The surface this nanobody covers has a helical stretch bearing tryptophan, leucine and arginine, strands bearing histidines, and neighboring loops. It belongs to a HicB family antitoxin from a type II toxin-antitoxin system of the Patescibacteria group.

Target sequence: MNVFTYRTIIEKDGKHYHGYVPALAGCHTQGKTIEETQKNLQEAMKGWILARKELKWPVPEDGLIETLQTVTIPSGGSQTSVAYA

Starting nanobody: QVQLQESGGGLVQPGGSLRLSCAASGSTSGIFSMGWYRQPPGKQREWVATILINGKPNYADSVKGRFAISRDNAKNTVYLQMNDLKPEDTAVYYCNAVVYDVQSWGQGTQVTVSS

Backbone model:
Amino acid sequence: MNVFTYRTIIEKDGKHYHGYVPALAGCHTQGKTIEETQKNLQEAMKGWILARKELKWPVPEDGLIETLQTVTIPSGGSQTSVAYA
Amino acid sequence: QVQLQESGGGLVQPGGSLRLSCAASGSTSGIFSMGWYRQPPGKQREWVATILINGKPNYADSVKGRFAISRDNAKNTVYLQMNDLKPEDTAVYYCNAVVYDVQSWGQGTQVTVSS
């Protein structure tokens, strides 16, 4: 039994959701909900991987590096501490 | 490595049809999939359709039932038959090929749906 694990991306696309797998070039799907898109993407991944195996071509590994970064943009106002009576 | 040349774009009335072609040349033996993306005016590029080397197609919901992707492996050419065209289908259409694990892109062809 072979287990294949990949990062997937789901984006809202109008009234639908688009799903794709960055490590599996050309692996795409759509669905009406996030859950449906996830299920459809799993089927698309299976089809993609099986096509590679039929050709006896390597199935790529997920080599992505993901980071989250936060930046702070100053608001236009300054804040001054002033005691009022 | 792989060069992609699109053709078949143009101006068409709503409800009309167009057939896009994309011929691949160069190192074509490694082509695993071909497909179409489009960039509507002022919007991000979006996926339209993909066809794997084994002939299995997949479509964006917005075009399913109206567009048909097909592939001639002997000619290394992919086709997009676009029927029942709507103004929202107006975009630059880009051909894409996955060669092993690397994507290649064409220069794009303009499709305009307007009366």

Every structure and binding change here is computed, not measured. Residues are numbered sequentially along each chain, not by an antibody scheme. Each variant is built on and compared with the best design so far, called the reference.

## Variant 1: K56R

K56R is predicted to leave binding about the same, and is not kept. In the binder's CDR2 loop, Lys56 only grazes target Gly47, and arginine finds no lasting partner. Framework Trp47 gains contact with target Gln30, to no evident benefit.

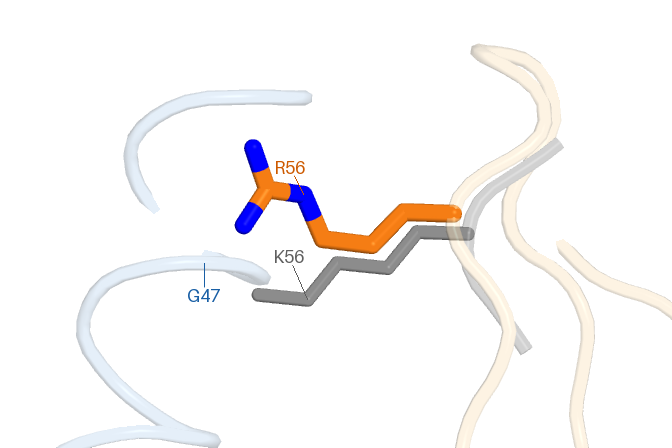
K56R near target Gly47, with the old side chain gray, the new one orange and the target blue. Only one of the repeated predictions is pictured each time, with dashes for its possible hydrogen bonds; the text counts only contacts that most of the models share.

## Variant 2: F32L and K56I

Together, F32L and K56I score far below the reference. In CDR1, Phe32 lies against target Trp48, Ala51, Arg52, Leu55 and Trp57, a largely hydrophobic patch. The variant cannot be placed reliably on the target, and either replacement could be responsible.

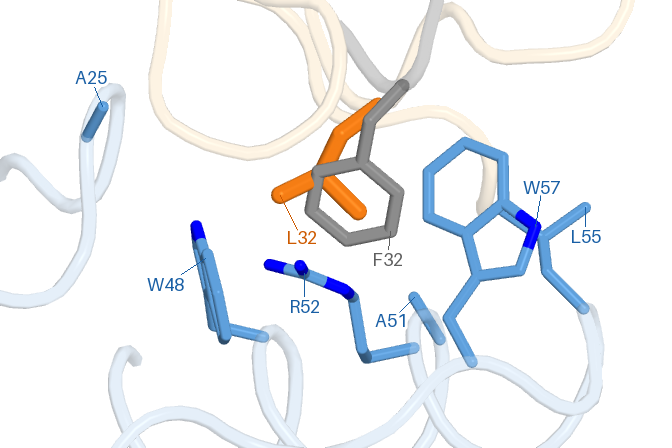
F32L with target Ala25, Trp48, Ala51, Arg52, Leu55 and Trp57.

## Variant 3: F32L and Y59T

Pairing F32L with Y59T is predicted to be harmless but no gain, so the reference stands. Leu32 keeps the helix contacts and loses target Trp57, while binder Leu52 gains target Gly47 and Ala51. Position 59 in CDR2 has no stable contact either way. Leucine's tolerance here casts suspicion on K56I in the previous variant.

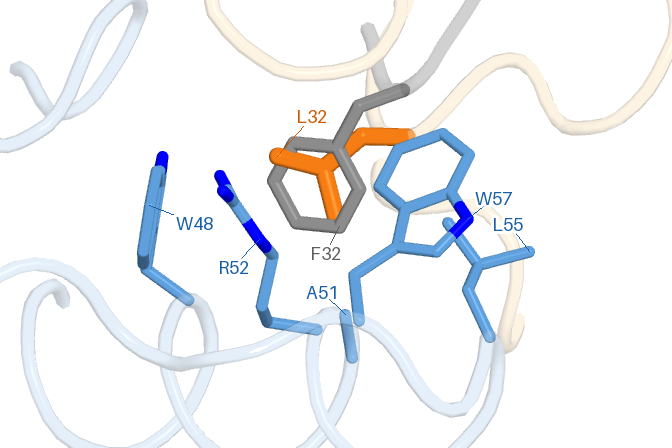
F32L among target Trp48, Ala51, Arg52, Leu55 and Trp57.

## Variant 4: F32E

F32E is expected to hurt binding badly. No dependable complex emerges, plausibly because pressing a carboxylate into the hydrophobic patch strips away its water, a cost that target Arg52 may not repay.

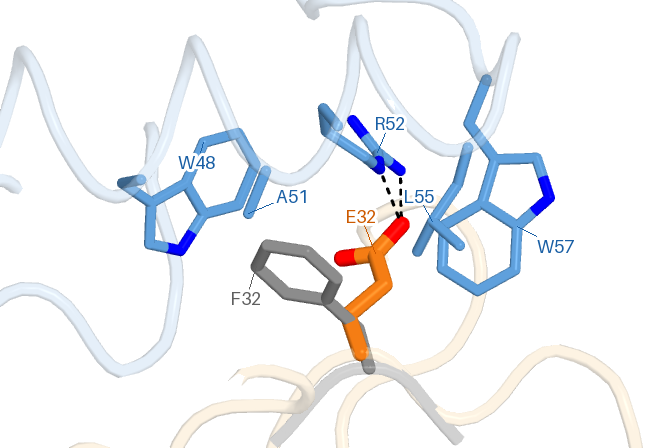
F32E with target Trp48, Ala51, Arg52, Leu55 and Trp57.

## Variant 5: L52E and V98F

Predicted binding diminishes sharply with L52E and V98F. In the reference, CDR2's Leu52 rests on target Trp48 and CDR3's Val98 on target Ala25. New charge at one or extra bulk at the other could spoil the fit, but the variant's placement is too uncertain to tell.

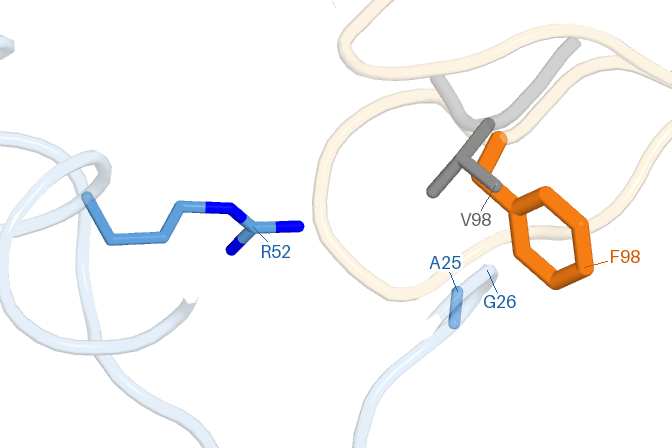
V98F near target Ala25, Gly26 and Arg52.

## Variant 6: F32E and L52M

The combination of F32E and L52M is predicted to be very harmful. Both binder positions normally meet target Trp48, and no trustworthy arrangement remains. Glutamate alone already has this effect, so we learn little about methionine.

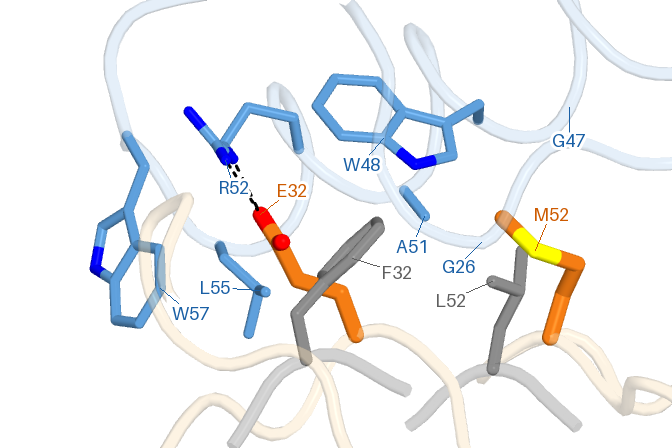
F32E and L52M with target Gly26, Gly47, Trp48, Ala51, Arg52, Leu55 and Trp57.

## Variant 7: L52F and N58P

With L52F and N58P, the binder scores far below the reference. Its position is unresolved, but proline lacks the amide that CDR2's Asn58 uses to hydrogen-bond to the backbone of target His28, and phenylalanine may crowd target Trp48.

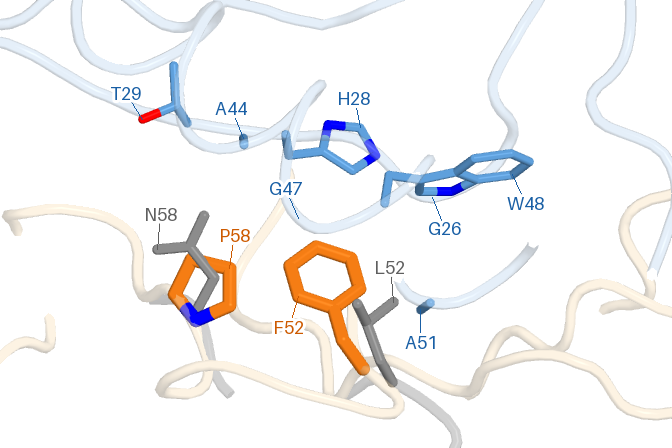
L52F and N58P, overlaid on the reference pose, with target Gly26, His28, Thr29, Ala44, Gly47, Trp48 and Ala51.

## Variant 8: S33V and Y59T

S33V plus Y59T is predicted to boost binding, and both enter the reference. Ser33 in CDR1 has no regular partner, whereas valine brushes target Ala25, Gly26 and Trp48, perhaps filling a small gap. Binder position 59 still makes no lasting contact, though a contribution from it cannot be excluded.

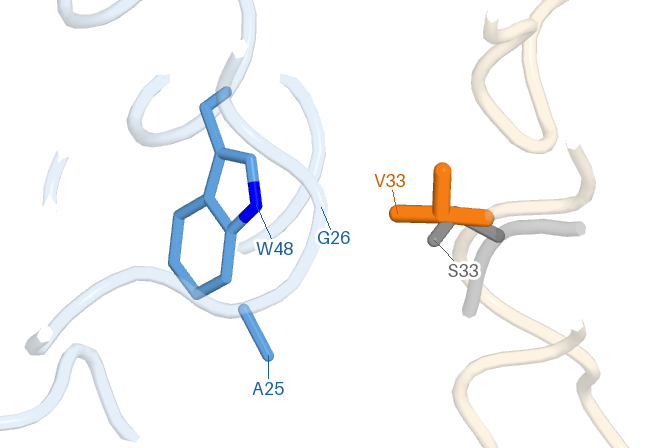
S33V beside target Ala25, Gly26 and Trp48.

## Variant 9: F32E

On the updated reference, F32E is predicted to diminish binding severely. Again the complex is poorly defined, suggesting that the new background does not offset a charge in the hydrophobic patch.

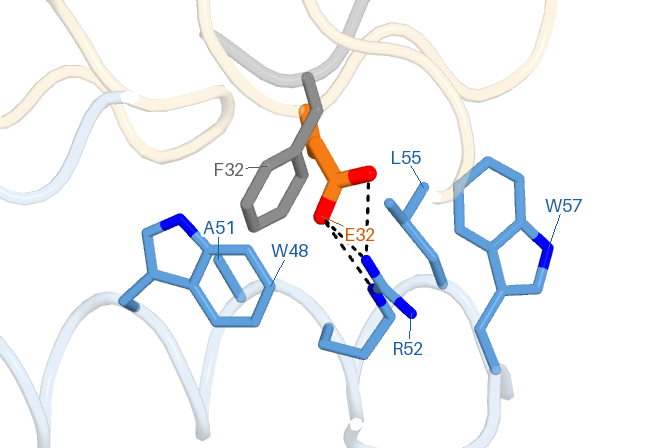
F32E among target Trp48, Ala51, Arg52, Leu55 and Trp57.

## Variant 10: N54S and Q103E

This variant, carrying N54S and Q103E, scores above the reference and replaces it. In CDR2, serine gives up asparagine's faint contacts with target Ala51 and Glu54. In CDR3, Gln103 sits against target Ala25, while glutamate only skims Ala25 and Gly26. Binder Leu52 and Ala60 gain target Gly47 and Gln30 respectively, and binder Ile53 loses target Leu55. These mixed shifts do not clearly explain the gain.

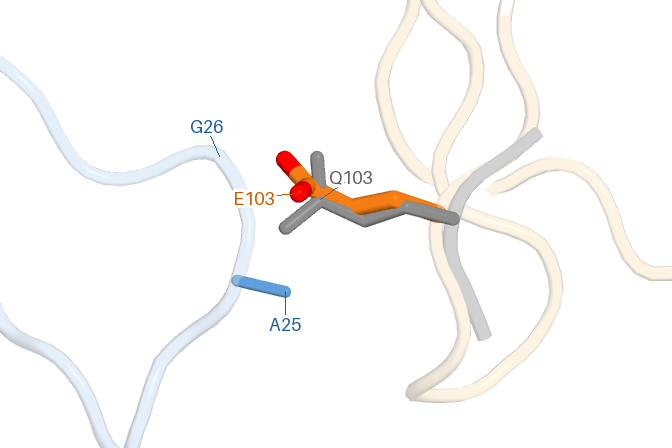
Q103E beside target Ala25 and Gly26.

## Variant 11: Y100F and D101L

Y100F and D101L together are expected to hurt considerably. In CDR3, position 100 keeps its backbone hydrogen bond to target Arg52, but its ring moves from target Trp57 to Pro58. Leu101 reaches target Pro60 at the price of Asp101's salt bridge with Arg52. That lost charge pair is a likely cause, though it is not tested alone.

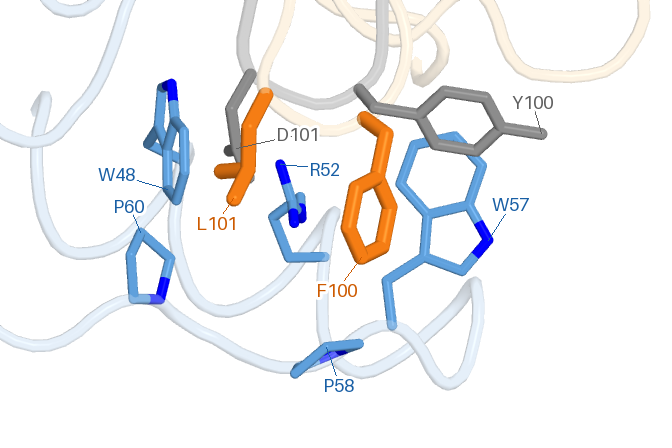
Y100F and D101L with target Trp48, Arg52, Trp57, Pro58 and Pro60.

## Variant 12: F32L and D101R

Combining F32L with D101R is predicted to be very harmful. No reliable binding mode appears. Since leucine is tolerated in variant 3, the likelier problem is the positive charge replacing the acidic partner of target Arg52.

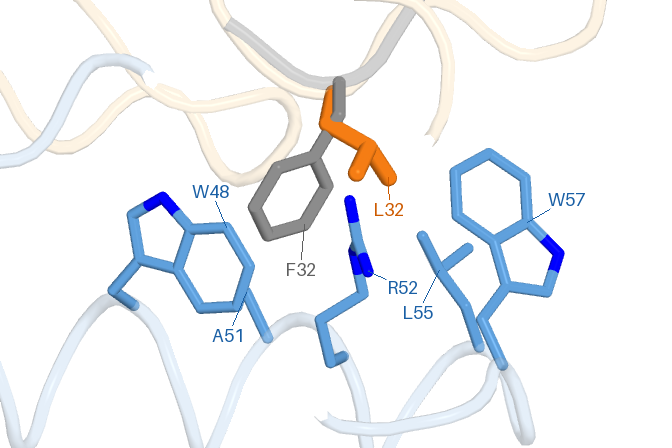
F32L, overlaid on the reference pose, with target Trp48, Ala51, Arg52, Leu55 and Trp57.

## Variant 13: S29F

S29F scores below the reference. Ser29 in CDR1 lightly meets target Trp57, but the larger ring finds nothing to settle against. Binder Trp47 also loses target Gln30, which may reflect a small shift across the interface.

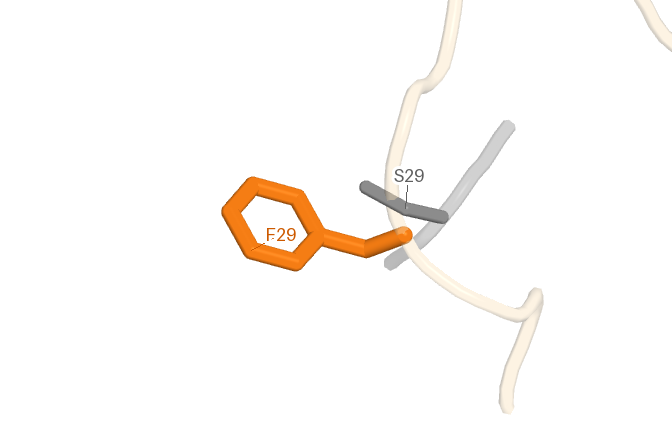
S29F, with no target residue close enough to draw.

## Variant 14: F32L

On its own, F32L is expected to help, and it joins the reference. Leucine releases target Trp57 but holds Trp48, Ala51, Arg52 and Leu55. Binder Val33 now settles against target Gly26, Ile53 regains target Leu55, and an unfavorable approach between binder Glu46 and target Asp13 disappears. Binder Asn58 trades its hydrogen bond to target His28 for packing, and Trp47 loses target Gln30. The smaller side chain may let its neighbors seat better, a benefit that seems to depend on context, given variant 3.

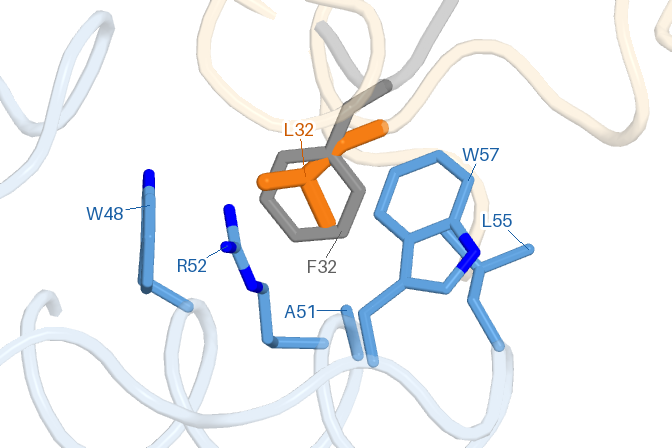
F32L against target Trp48, Ala51, Arg52, Leu55 and Trp57.

## Variant 15: T50Y

T50Y is predicted to diminish binding greatly. Thr50 in CDR2 just reaches target Gly26 and His28, while tyrosine leans on target Trp48. Some contacts return, but binder Val33, Trp47 and Asn58 lose their packing against target Gly26, His18 and His28 respectively, and binder Glu46 again nears target Asp13. The ring may act as a wedge.

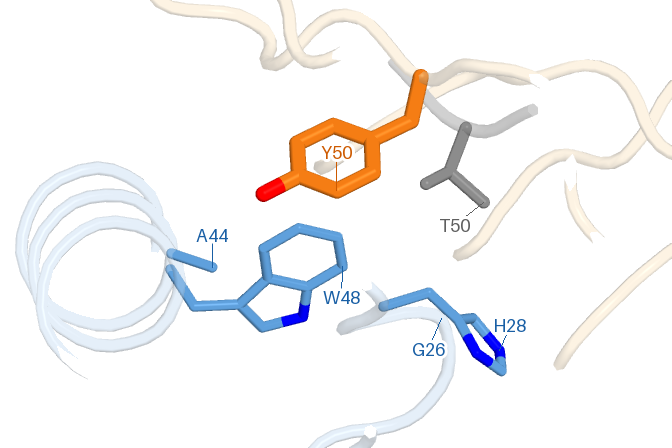
T50Y with target Gly26, His28, Ala44 and Trp48.

## Variant 16: L32Y and L52F

Introducing L32Y and L52F leaves the design scoring far below the reference. Both binder leucines contact the target helix at Trp48. Two aromatic rings may overfill this space, although the variant has no credible placement to confirm it.

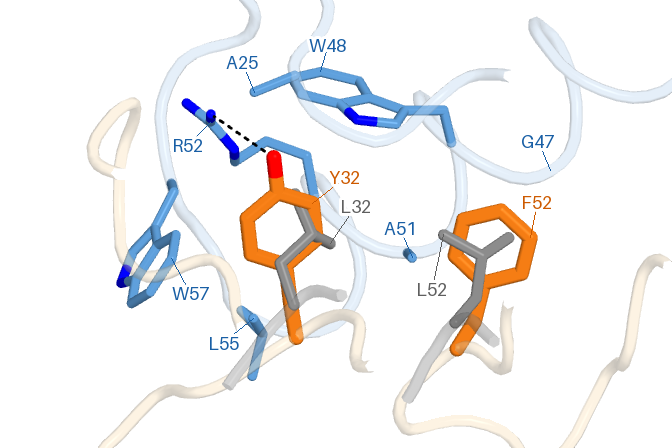
L32Y and L52F with target Ala25, Gly47, Trp48, Ala51, Arg52, Leu55 and Trp57.

## Variant 17: P57A

P57A scores about level with the reference and is not carried forward. Neither proline nor alanine at this CDR2 position consistently touches the target, which probably explains the indifference.

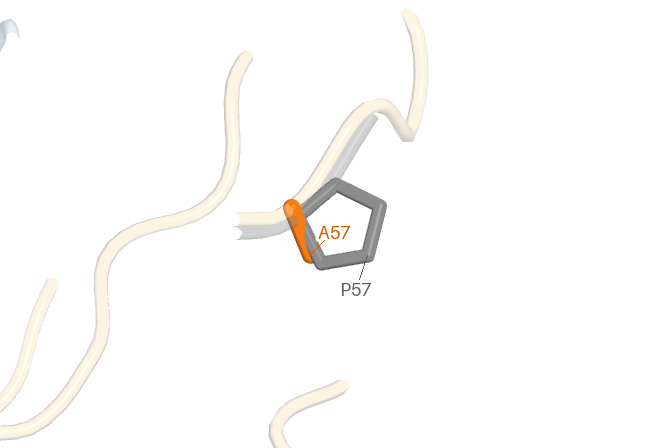
P57A, with no target residue near enough to show.

## Variant 18: K56P and V98A

K56P with V98A is expected to hurt substantially. By now, binder Lys56 hydrogen-bonds to the backbone of target Glu43, and Val98 still rests on target Ala25. Proline removes the donor and constrains the loop, while alanine offers less surface. Either might explain why the complex becomes uncertain.

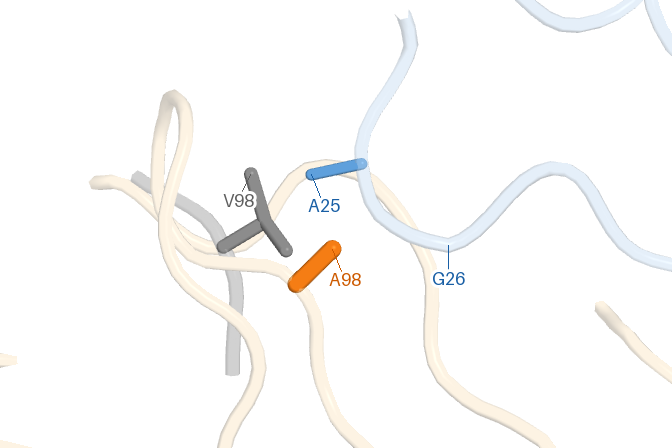
V98A near target Ala25 and Gly26.

## Variant 19: L52W and Y100N

The replacements L52W and Y100N are predicted to be highly harmful together. Tryptophan may be too large where Leu52 fits against target Gly47 and Trp48, and asparagine lacks the ring that Tyr100 lays against target Trp57 and Pro58. Without a well-defined complex, both remain conjectures.

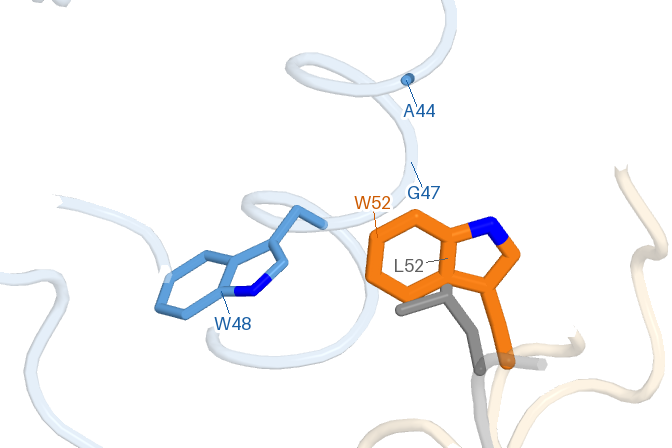
L52W near target Ala44, Gly47 and Trp48.

## What this target wants

The best design is variant 14, carrying F32L, S33V, N54S, Y59T and Q103E. It scores far above the start, and its predicted interface is moderately confident.

Final nanobody: QVQLQESGGGLVQPGGSLRLSCAASGSTSGILVMGWYRQPPGKQREWVATILISGKPNTADSVKGRFAISRDNAKNTVYLQMNDLKPEDTAVYYCNAVVYDVESWGQGTQVTVSS

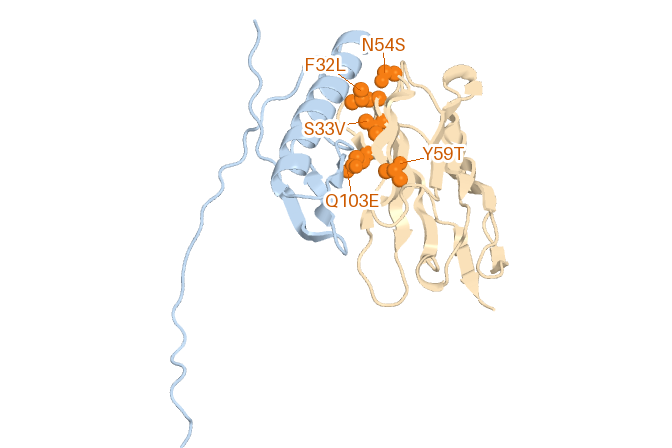
The final complex, with the target pale blue, the binder pale orange and side chains that differ from the start as orange spheres.

Against the target helix around Trp48, the predictions favor medium-sized hydrophobic side chains: leucines at binder positions 32 and 52, flanked by Val33 and Ile53. Phenylalanine also fits at 32, though it scores below leucine in the final background. In CDR3, they favor keeping an acidic Asp101 for target Arg52, an aromatic Tyr100 for target Trp57 and Pro58, and a compact Val98 for target Ala25.

Along the target strands, binder Tyr37, Trp47 and Asn58 gather around His28, and binder Asp61 meets target His16 and Gln30, supplying aromatic packing and hydrogen bonds. Of these, only Asn58 is ever replaced, so their importance is mostly inferred from the modelled structure.

The predictions argue most directly against glutamate at 32, tyrosine at 50 and, less strongly, phenylalanine at 29. Paired replacements also caution against charge or large rings at 52, proline at 56 or 58, isoleucine at 56, resizing Val98, and removing the negative charge at 101.